Client: The target is the bacterial addiction module antidote protein: MNRDNLIKNTESYHDEFIASLKDPEEAYGYLQVALEEYQIDNHAEALLVALRNIADAQGGMTELARKTHLNRQNLYSILSKKGNPRLDTFGLILKGLGFKLTIEQGSSHVN

The starting nanobody, numbered sequentially along its chain, is: EVQLVESGGRLVRTGGSLRLSCAASGYTLRFYTIGWFRQAPGKEREVVAAIFALISGTWYADSVKGRFTISRDNAKNTVYLQMNSLKPEDTAVYYCARARYSDLFTPDEDGYAYWGQGTQVTVSS

Modelled complex:
Amino acid sequence: MNRDNLIKNTESYHDEFIASLKDPEEAYGYLQVALEEYQIDNHAEALLVALRNIADAQGGMTELARKTHLNRQNLYSILSKKGNPRLDTFGLILKGLGFKLTIEQGSSHVN
Amino acid sequence: EVQLVESGGRLVRTGGSLRLSCAASGYTLRFYTIGWFRQAPGKEREVVAAIFALISGTWYADSVKGRFTISRDNAKNTVYLQMNSLKPEDTAVYYCARARYSDLFTPDEDGYAYWGQGTQVTVSS
Repeated sequence: MNRDNLIKNTESYHDEFIASLKDPEEAYGYLQVALEEYQIDNHAEALLVALRNIADAQGGMTELARKTHLNRQNLYSILSKKGNPRLDTFGLILKGLGFKLTIEQGSSHVN
Repeated sequence: EVQLVESGGRLVRTGGSLRLSCAASGYTLRFYTIGWFRQAPGKEREVVAAIFALISGTWYADSVKGRFTISRDNAKNTVYLQMNSLKPEDTAVYYCARARYSDLFTPDEDGYAYWGQGTQVTVSS
């Protein structure tokens, strides 16, 4: 398989993945897992990727920028693998995606 | 912490069948690509099959296509590798691994972050 065919097949799988996230319950579960894992490994890359993928399912960065009143180019930077959104920006992004921040009390330790 | 545990490896005869299991504790597997890899004695570890998150997509190495089937049971949080028409060249330690990112698939093991300890499959003549 040449490189162009490999790239084409990968894009098709990614498109199907994004289409699955248009279901709000799938997007919610997906984000929950990303947040739980971030709390364990303290690596934001996967969480930022999850936010970007959910945004792509909801009309992309253009639509998220409209909903949050944030600059679209800044959103690309903020949600990149090396992004580090401020707390207020993170909250606006979650709200724009249809989520809110909440706190769950820890009641068990990691076994 | 994501922990993957493989099971089901054993000795089987050429032409036989075997099902391997990959279970996770603490986290759901349904949002991540899971790959099966194998390492034969004296060889580098190679990707055998992968199952994508959230979609019905699967990928197989040419050497196992048509003989192996990867599947996922989200209720049991388990990924399976059904191996049919086994050959002596399928003898290896089999590992399951979870992709580093939820939408990532690659034949390179560098794309996978969490690994099991392996299960031995031996195919005799």

Consultant: Every structure and change in binding described here is predicted, not measured.

Client: Does L54A, in CDR2, leave the binder's affinity intact?

Consultant: Predicted affinity actually increases. Leucine rests on target F17, whereas alanine lies against target Y13, E16 and F17, so the smaller side chain may let the loop settle closer to that helix. Binder S102 also takes over from D103 in touching target F17. This variant becomes the running best.

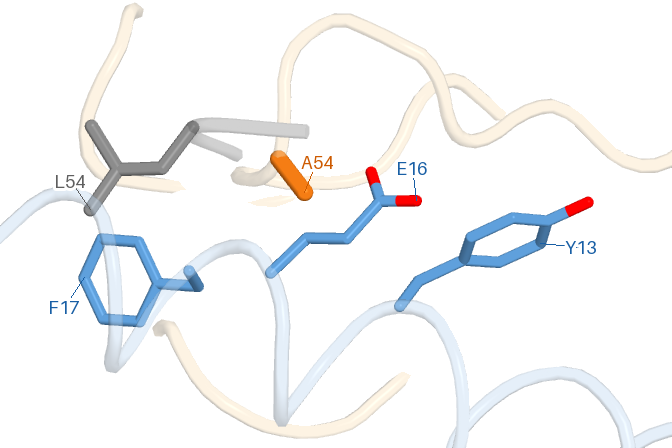
L54A beside target Y13, E16 and F17, with the old binder laid onto the new pose (old side chain gray, new orange, target residues blue). Here and below, any dashes link polar atoms that lie close in one sampled model; a bond that most other predictions lack is treated as absent in the text.

Client: Would you expect adding G57L to destabilise the complex?

Consultant: Yes, it is likely much less stable. This CDR2 glycine only grazes target Y13, and the leucine variant has no reliable pose. The site may lack room, or need a backbone shape that glycine adopts easily.

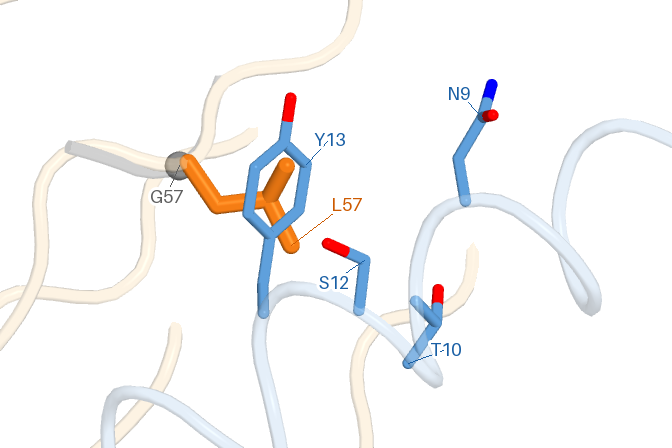
G57L laid onto the earlier design's pose, near target N9, T10, S12 and Y13.

Client: Is D103N, in CDR3, expected to keep, gain or lose binding?

Consultant: It is likely to lose some. Aspartate sits against target H14, while the neutral asparagine touches target F17 instead. Binder Y101 also stops packing against target E45 and K81, which suggests an effect on how the loop is seated.

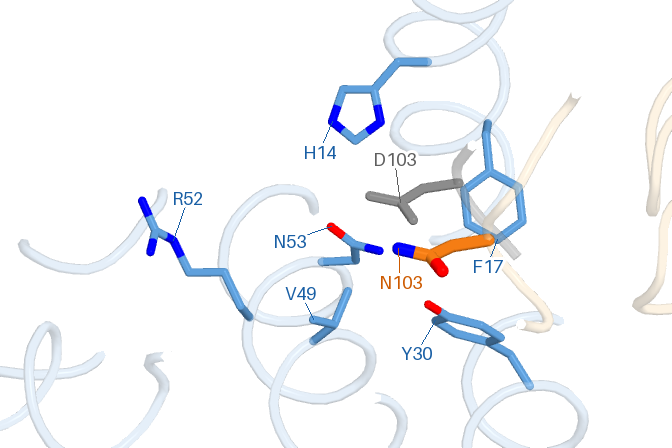
D103N among target H14, F17, Y30, V49, R52 and N53.

Client: Predict the consequence of G57D+D108N for target engagement.

Consultant: Probably weaker engagement. D108 in CDR3 forms a salt bridge with target R3, and asparagine lacks the charge for it. With glycine 57 also replaced and no dependable pose, neither edit can be singled out.

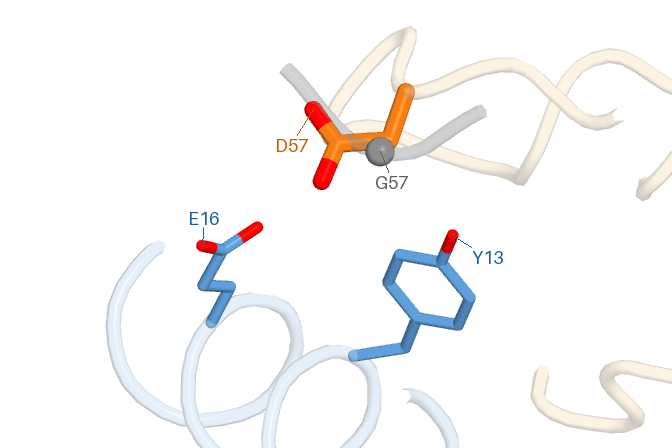
G57D beside target Y13 and E16.

Client: Does binding get worse or better with G57I+D103L+D108Y?

Consultant: Far worse, most likely. The binder gives up the aspartates facing target H14 and R3, and gains a branched side chain near target Y13. Lost charge and crowding are both plausible, but the variant's placement is too uncertain to tell.

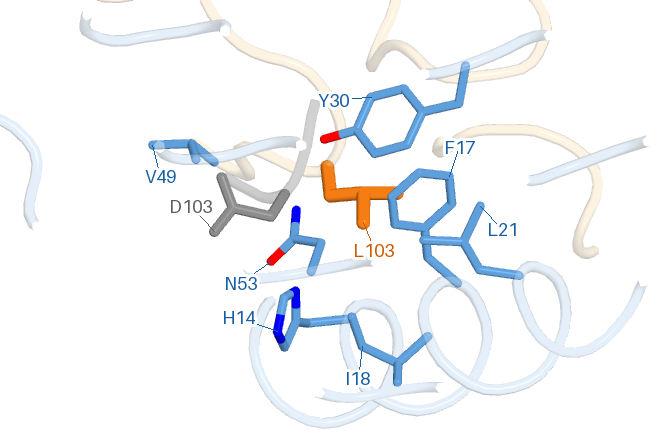
D103L laid onto the earlier design's pose, with nearby target residues including H14, F17, Y30 and V49.

Client: Does F52Y+G57M+W59M leave affinity intact?

Consultant: No, predicted affinity drops. In the running best, these CDR2 positions put F52 against target Y13 and W59 against target L6. Altering those aromatic side chains could disturb the packing, though no clear pose emerges and losing the glycine might be enough.

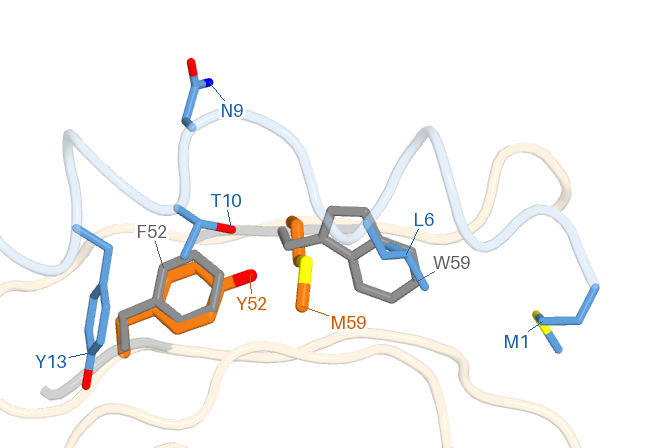
F52Y+W59M near target M1, L6, N9, T10 and Y13.

Client: Would you expect R30S, in CDR1, to destabilise the complex?

Consultant: Yes, it is likely destabilised. Arginine forms a salt bridge with target E26, while the short, neutral serine makes no lasting contact. As this is the only edit, the charge pair appears to matter.

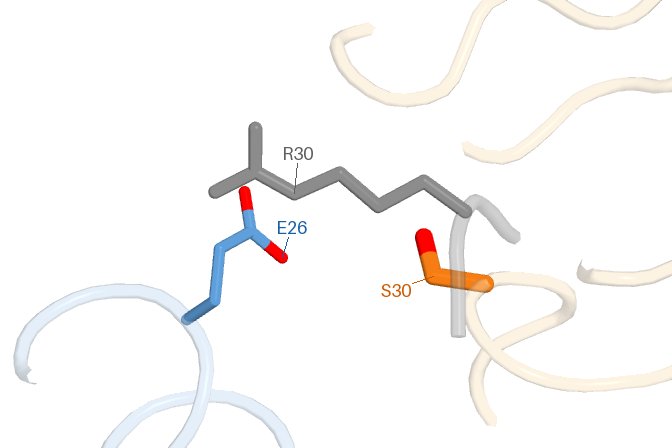
R30S opposite target E26.

Client: Should R30Q+Y114R keep, gain or lose binding?

Consultant: It is likely to lose binding. Glutamine cannot supply the charge that pairs with target E26, and binder Y114, in CDR3, only brushes target E37. An arginine there might seem a good partner for that glutamate, but there is no trustworthy pose to show such a pairing.

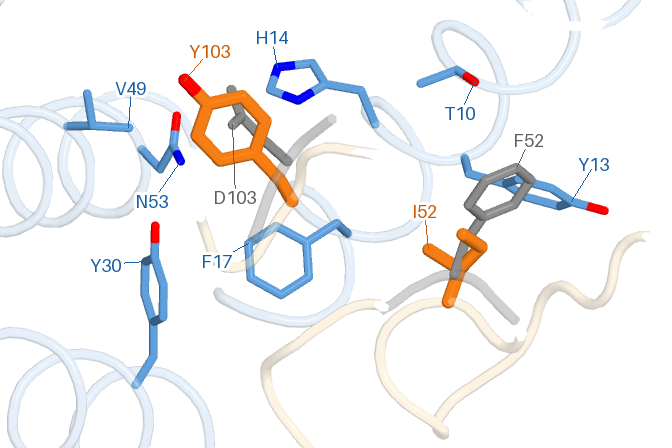
F52I+D103Y among target T10, Y13, H14, F17, Y30, V49 and N53.

Client: And what is predicted for F52I+D103Y?

Consultant: Probably weaker engagement. Isoleucine still touches target Y13, but tyrosine 103 lies on target V49, where aspartate lay on H14. The binder shifts, parting its Y101 from target K81 and its S102 from target F17. Either edit could be responsible.

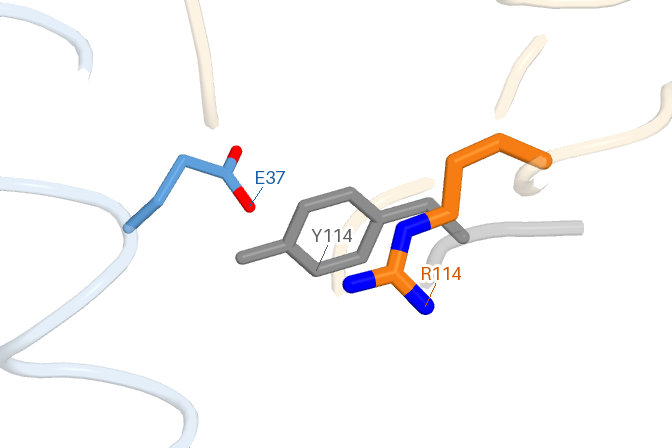
Y114R beside target E37.

Client: Does binding get worse or better with S56P?

Consultant: Worse, most likely. This CDR2 serine hydrogen-bonds to target E16. Proline has neither a hydroxyl nor a backbone NH to donate, and it restricts the loop's shape. Either could explain the loss, though the variant's pose is unresolved.

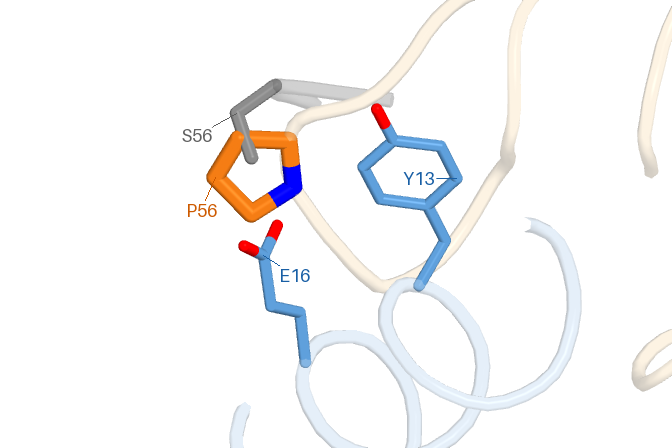
S56P laid onto the earlier design's pose, beside target Y13 and E16.

Client: Does G57I+R98Y leave affinity intact?

Consultant: No, predicted affinity drops sharply. R98 in CDR3 makes a salt bridge with target E37 that tyrosine cannot reproduce. There is no convincing pose, and since bulk at binder position 57 can be harmful alone, the bridge's share is unclear. The running best still carries only L54A.

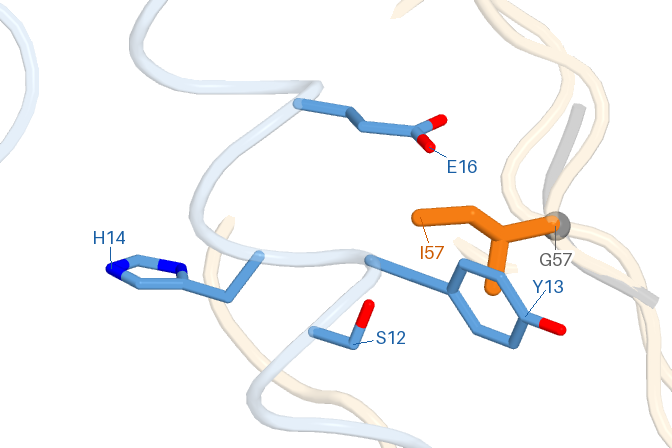
G57I laid onto the earlier design's pose, near target S12, Y13, H14 and E16.

Client: Would you expect A53P+Y101L+P107V to destabilise the complex?

Consultant: No, it is likely stabilised. Binder Y101 hydrogen-bonds to target E45 and lies against E45, A46, V49 and K81. In a shifted pose, leucine instead nestles among target Y30, V33, A34 and A46, a largely nonpolar patch suited to it, and its backbone bonds to target E37. Binder S102 moves from target F17 and Y30 to E45 and A46, and binder I55 gains a backbone hydrogen bond to target E16.

Proline 53 keeps alanine's contact with target F17, and valine 107 keeps proline's with target R3 and L6. Position 101 changes most visibly, but no edit is tested alone. All three enter the running best.

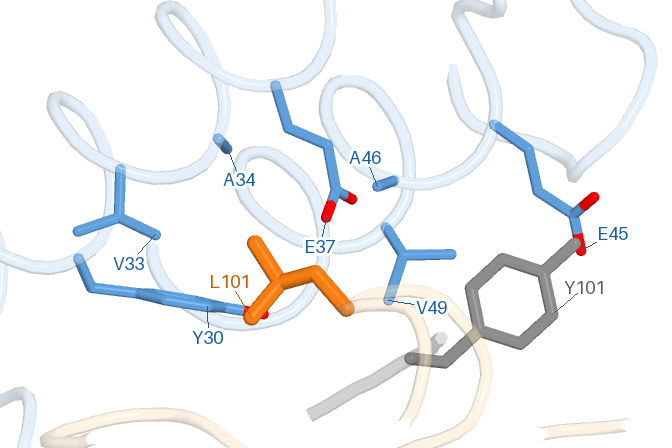
Y101L among target Y30, V33, A34, E37, E45, A46 and V49.

Client: On that design, is R30S+A54K+G57A expected to keep, gain or lose binding?

Consultant: It is likely to lose binding. Serine again forfeits the salt bridge to target E26. Lysine 54 makes its own bridge to that glutamate, leaving target Y13 for F17 and S20, and alanine 57 touches target Y13. However, binder I55 and S56 lose their backbone bonds to target E16, and binder L101 leaves target Y30. The new contacts apparently fail to compensate.

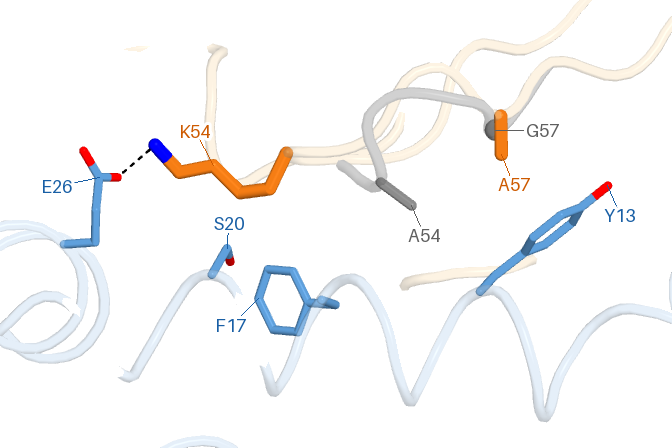
A54K+G57A with target Y13, F17, S20 and E26, the old binder laid onto the new pose.

Client: Predict the consequence of G57I alone.

Consultant: Probably weaker engagement. Isoleucine makes more contact than glycine, resting on target Y13 and E16. Yet binder A54 leaves target Y13, and the backbone bonds from binder I55 and S56 to target E16 disappear again. A side chain here seems to unseat its neighbours.

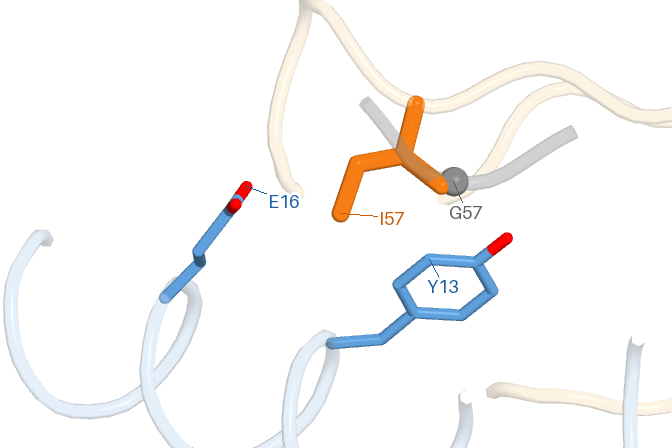
G57I against target Y13 and E16.

Client: Does binding get worse or better with A54S+S102L?

Consultant: Better, most likely. Serine keeps position 54 small while touching target E16 as well as Y13. Leucine 102 retains contact with target E45 and A46 and extends to V49, plausibly burying more nonpolar surface. Binder Y32 also gains packing against target E37. The contributions cannot be separated, and both edits join the running best.

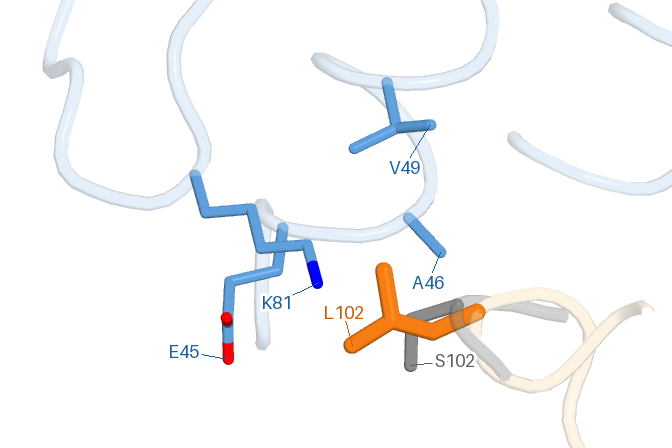
S102L near target E45, A46, V49 and K81.

Client: Does F31Y, in CDR1, leave affinity intact?

Consultant: Yes, predicted affinity is about the same. Either ring lies on target G29, Y30 and V33, although tyrosine drops the contact with target E26. The hydroxyl seems to add little, and the running best keeps F31.

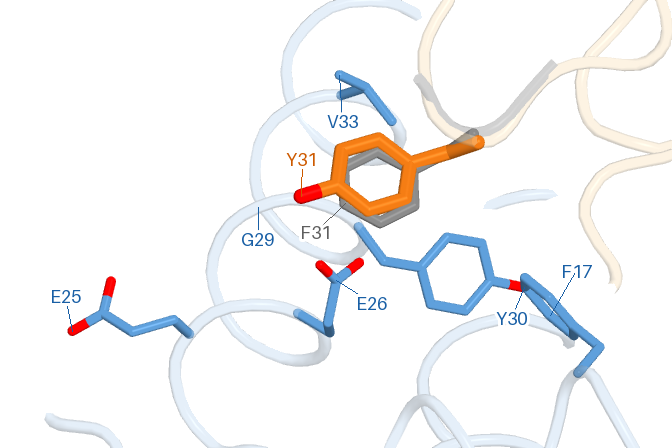
F31Y among target F17, E25, E26, G29, Y30 and V33.

Client: Would you expect L104D+Y114N to destabilise the complex?

Consultant: Yes, it is likely destabilised by a large margin. L104 in CDR3 lies on target F17, whereas aspartate finds no stable partner. Position 114 has none before or after. The binder shifts, its F31 loses target E26, and its W59 and Y60 lose target N2. Placing a charge beside a nonpolar ring is a plausible cause, though an indirect effect of Y114N remains possible.

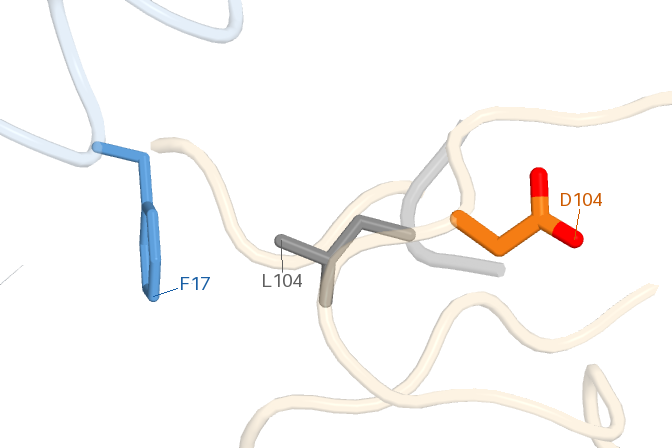
L104D beside target F17.

Client: Is F52H+G57P+F105Y expected to keep, gain or lose binding?

Consultant: It is likely to lose binding. Tyrosine 105 preserves the packing on target T10, Y13 and H14 and adds a hydrogen bond to H14. Histidine 52 keeps target Y13 but loses L6, and proline 57 presses on target Y13. Binder S54 leaves that tyrosine, and the CDR2 backbone bonds to target E16 vanish. That echoes other replacements of glycine 57, without isolating the cause.

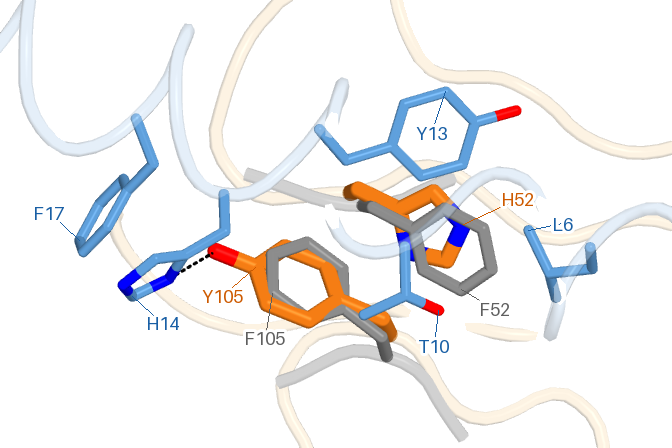
F52H+F105Y among target L6, T10, Y13, H14 and F17.

Client: Which design comes out best overall?

Consultant: The one carrying A53P+L54S+Y101L+S102L+P107V relative to the start. Its predicted binding is far better, with moderate confidence in the modelled interface. Its sequence is: EVQLVESGGRLVRTGGSLRLSCAASGYTLRFYTIGWFRQAPGKEREVVAAIFPSISGTWYADSVKGRFTISRDNAKNTVYLQMNSLKPEDTAVYYCARARLLDLFTVDEDGYAYWGQGTQVTVSS

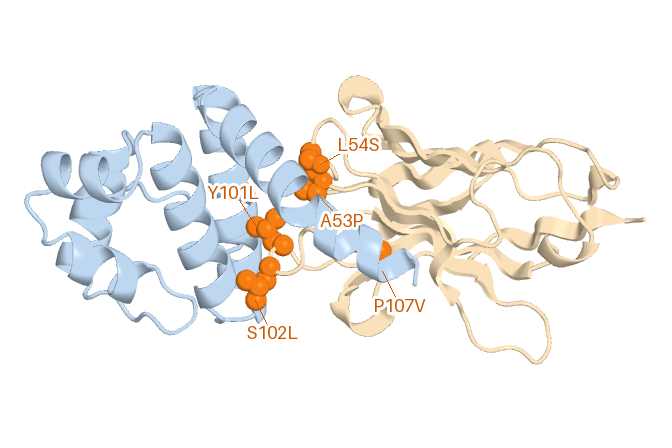
The whole final complex, with the target pale blue, the binder pale orange and side chains that differ from the start as orange spheres.

Client: What does this target want from a binder?

Consultant: The predictions favor nonpolar CDR3 side chains against the target's helices: L101 on target Y30, V33, A34 and A46, L102 reaching target V49, L104 on target F17, and F105 on target T10, Y13 and H14. Aromatic rings at binder positions 31 and 52 extend that packing, with phenylalanine or tyrosine serving at 31. Around it, they favor keeping charged partners: binder R30 for target E26 and, on less direct evidence, binder R98 for target E37 and binder D108 for target R3. Aspartate also fares better than asparagine at 103.

In CDR2, they favor a small residue at 54, serine at 56 and glycine at 57, which appear to let the loop hydrogen-bond to target E16. The changes to avoid are a side chain at 57, proline at 56, removal of the salt bridges and, probably, a negative charge at 104.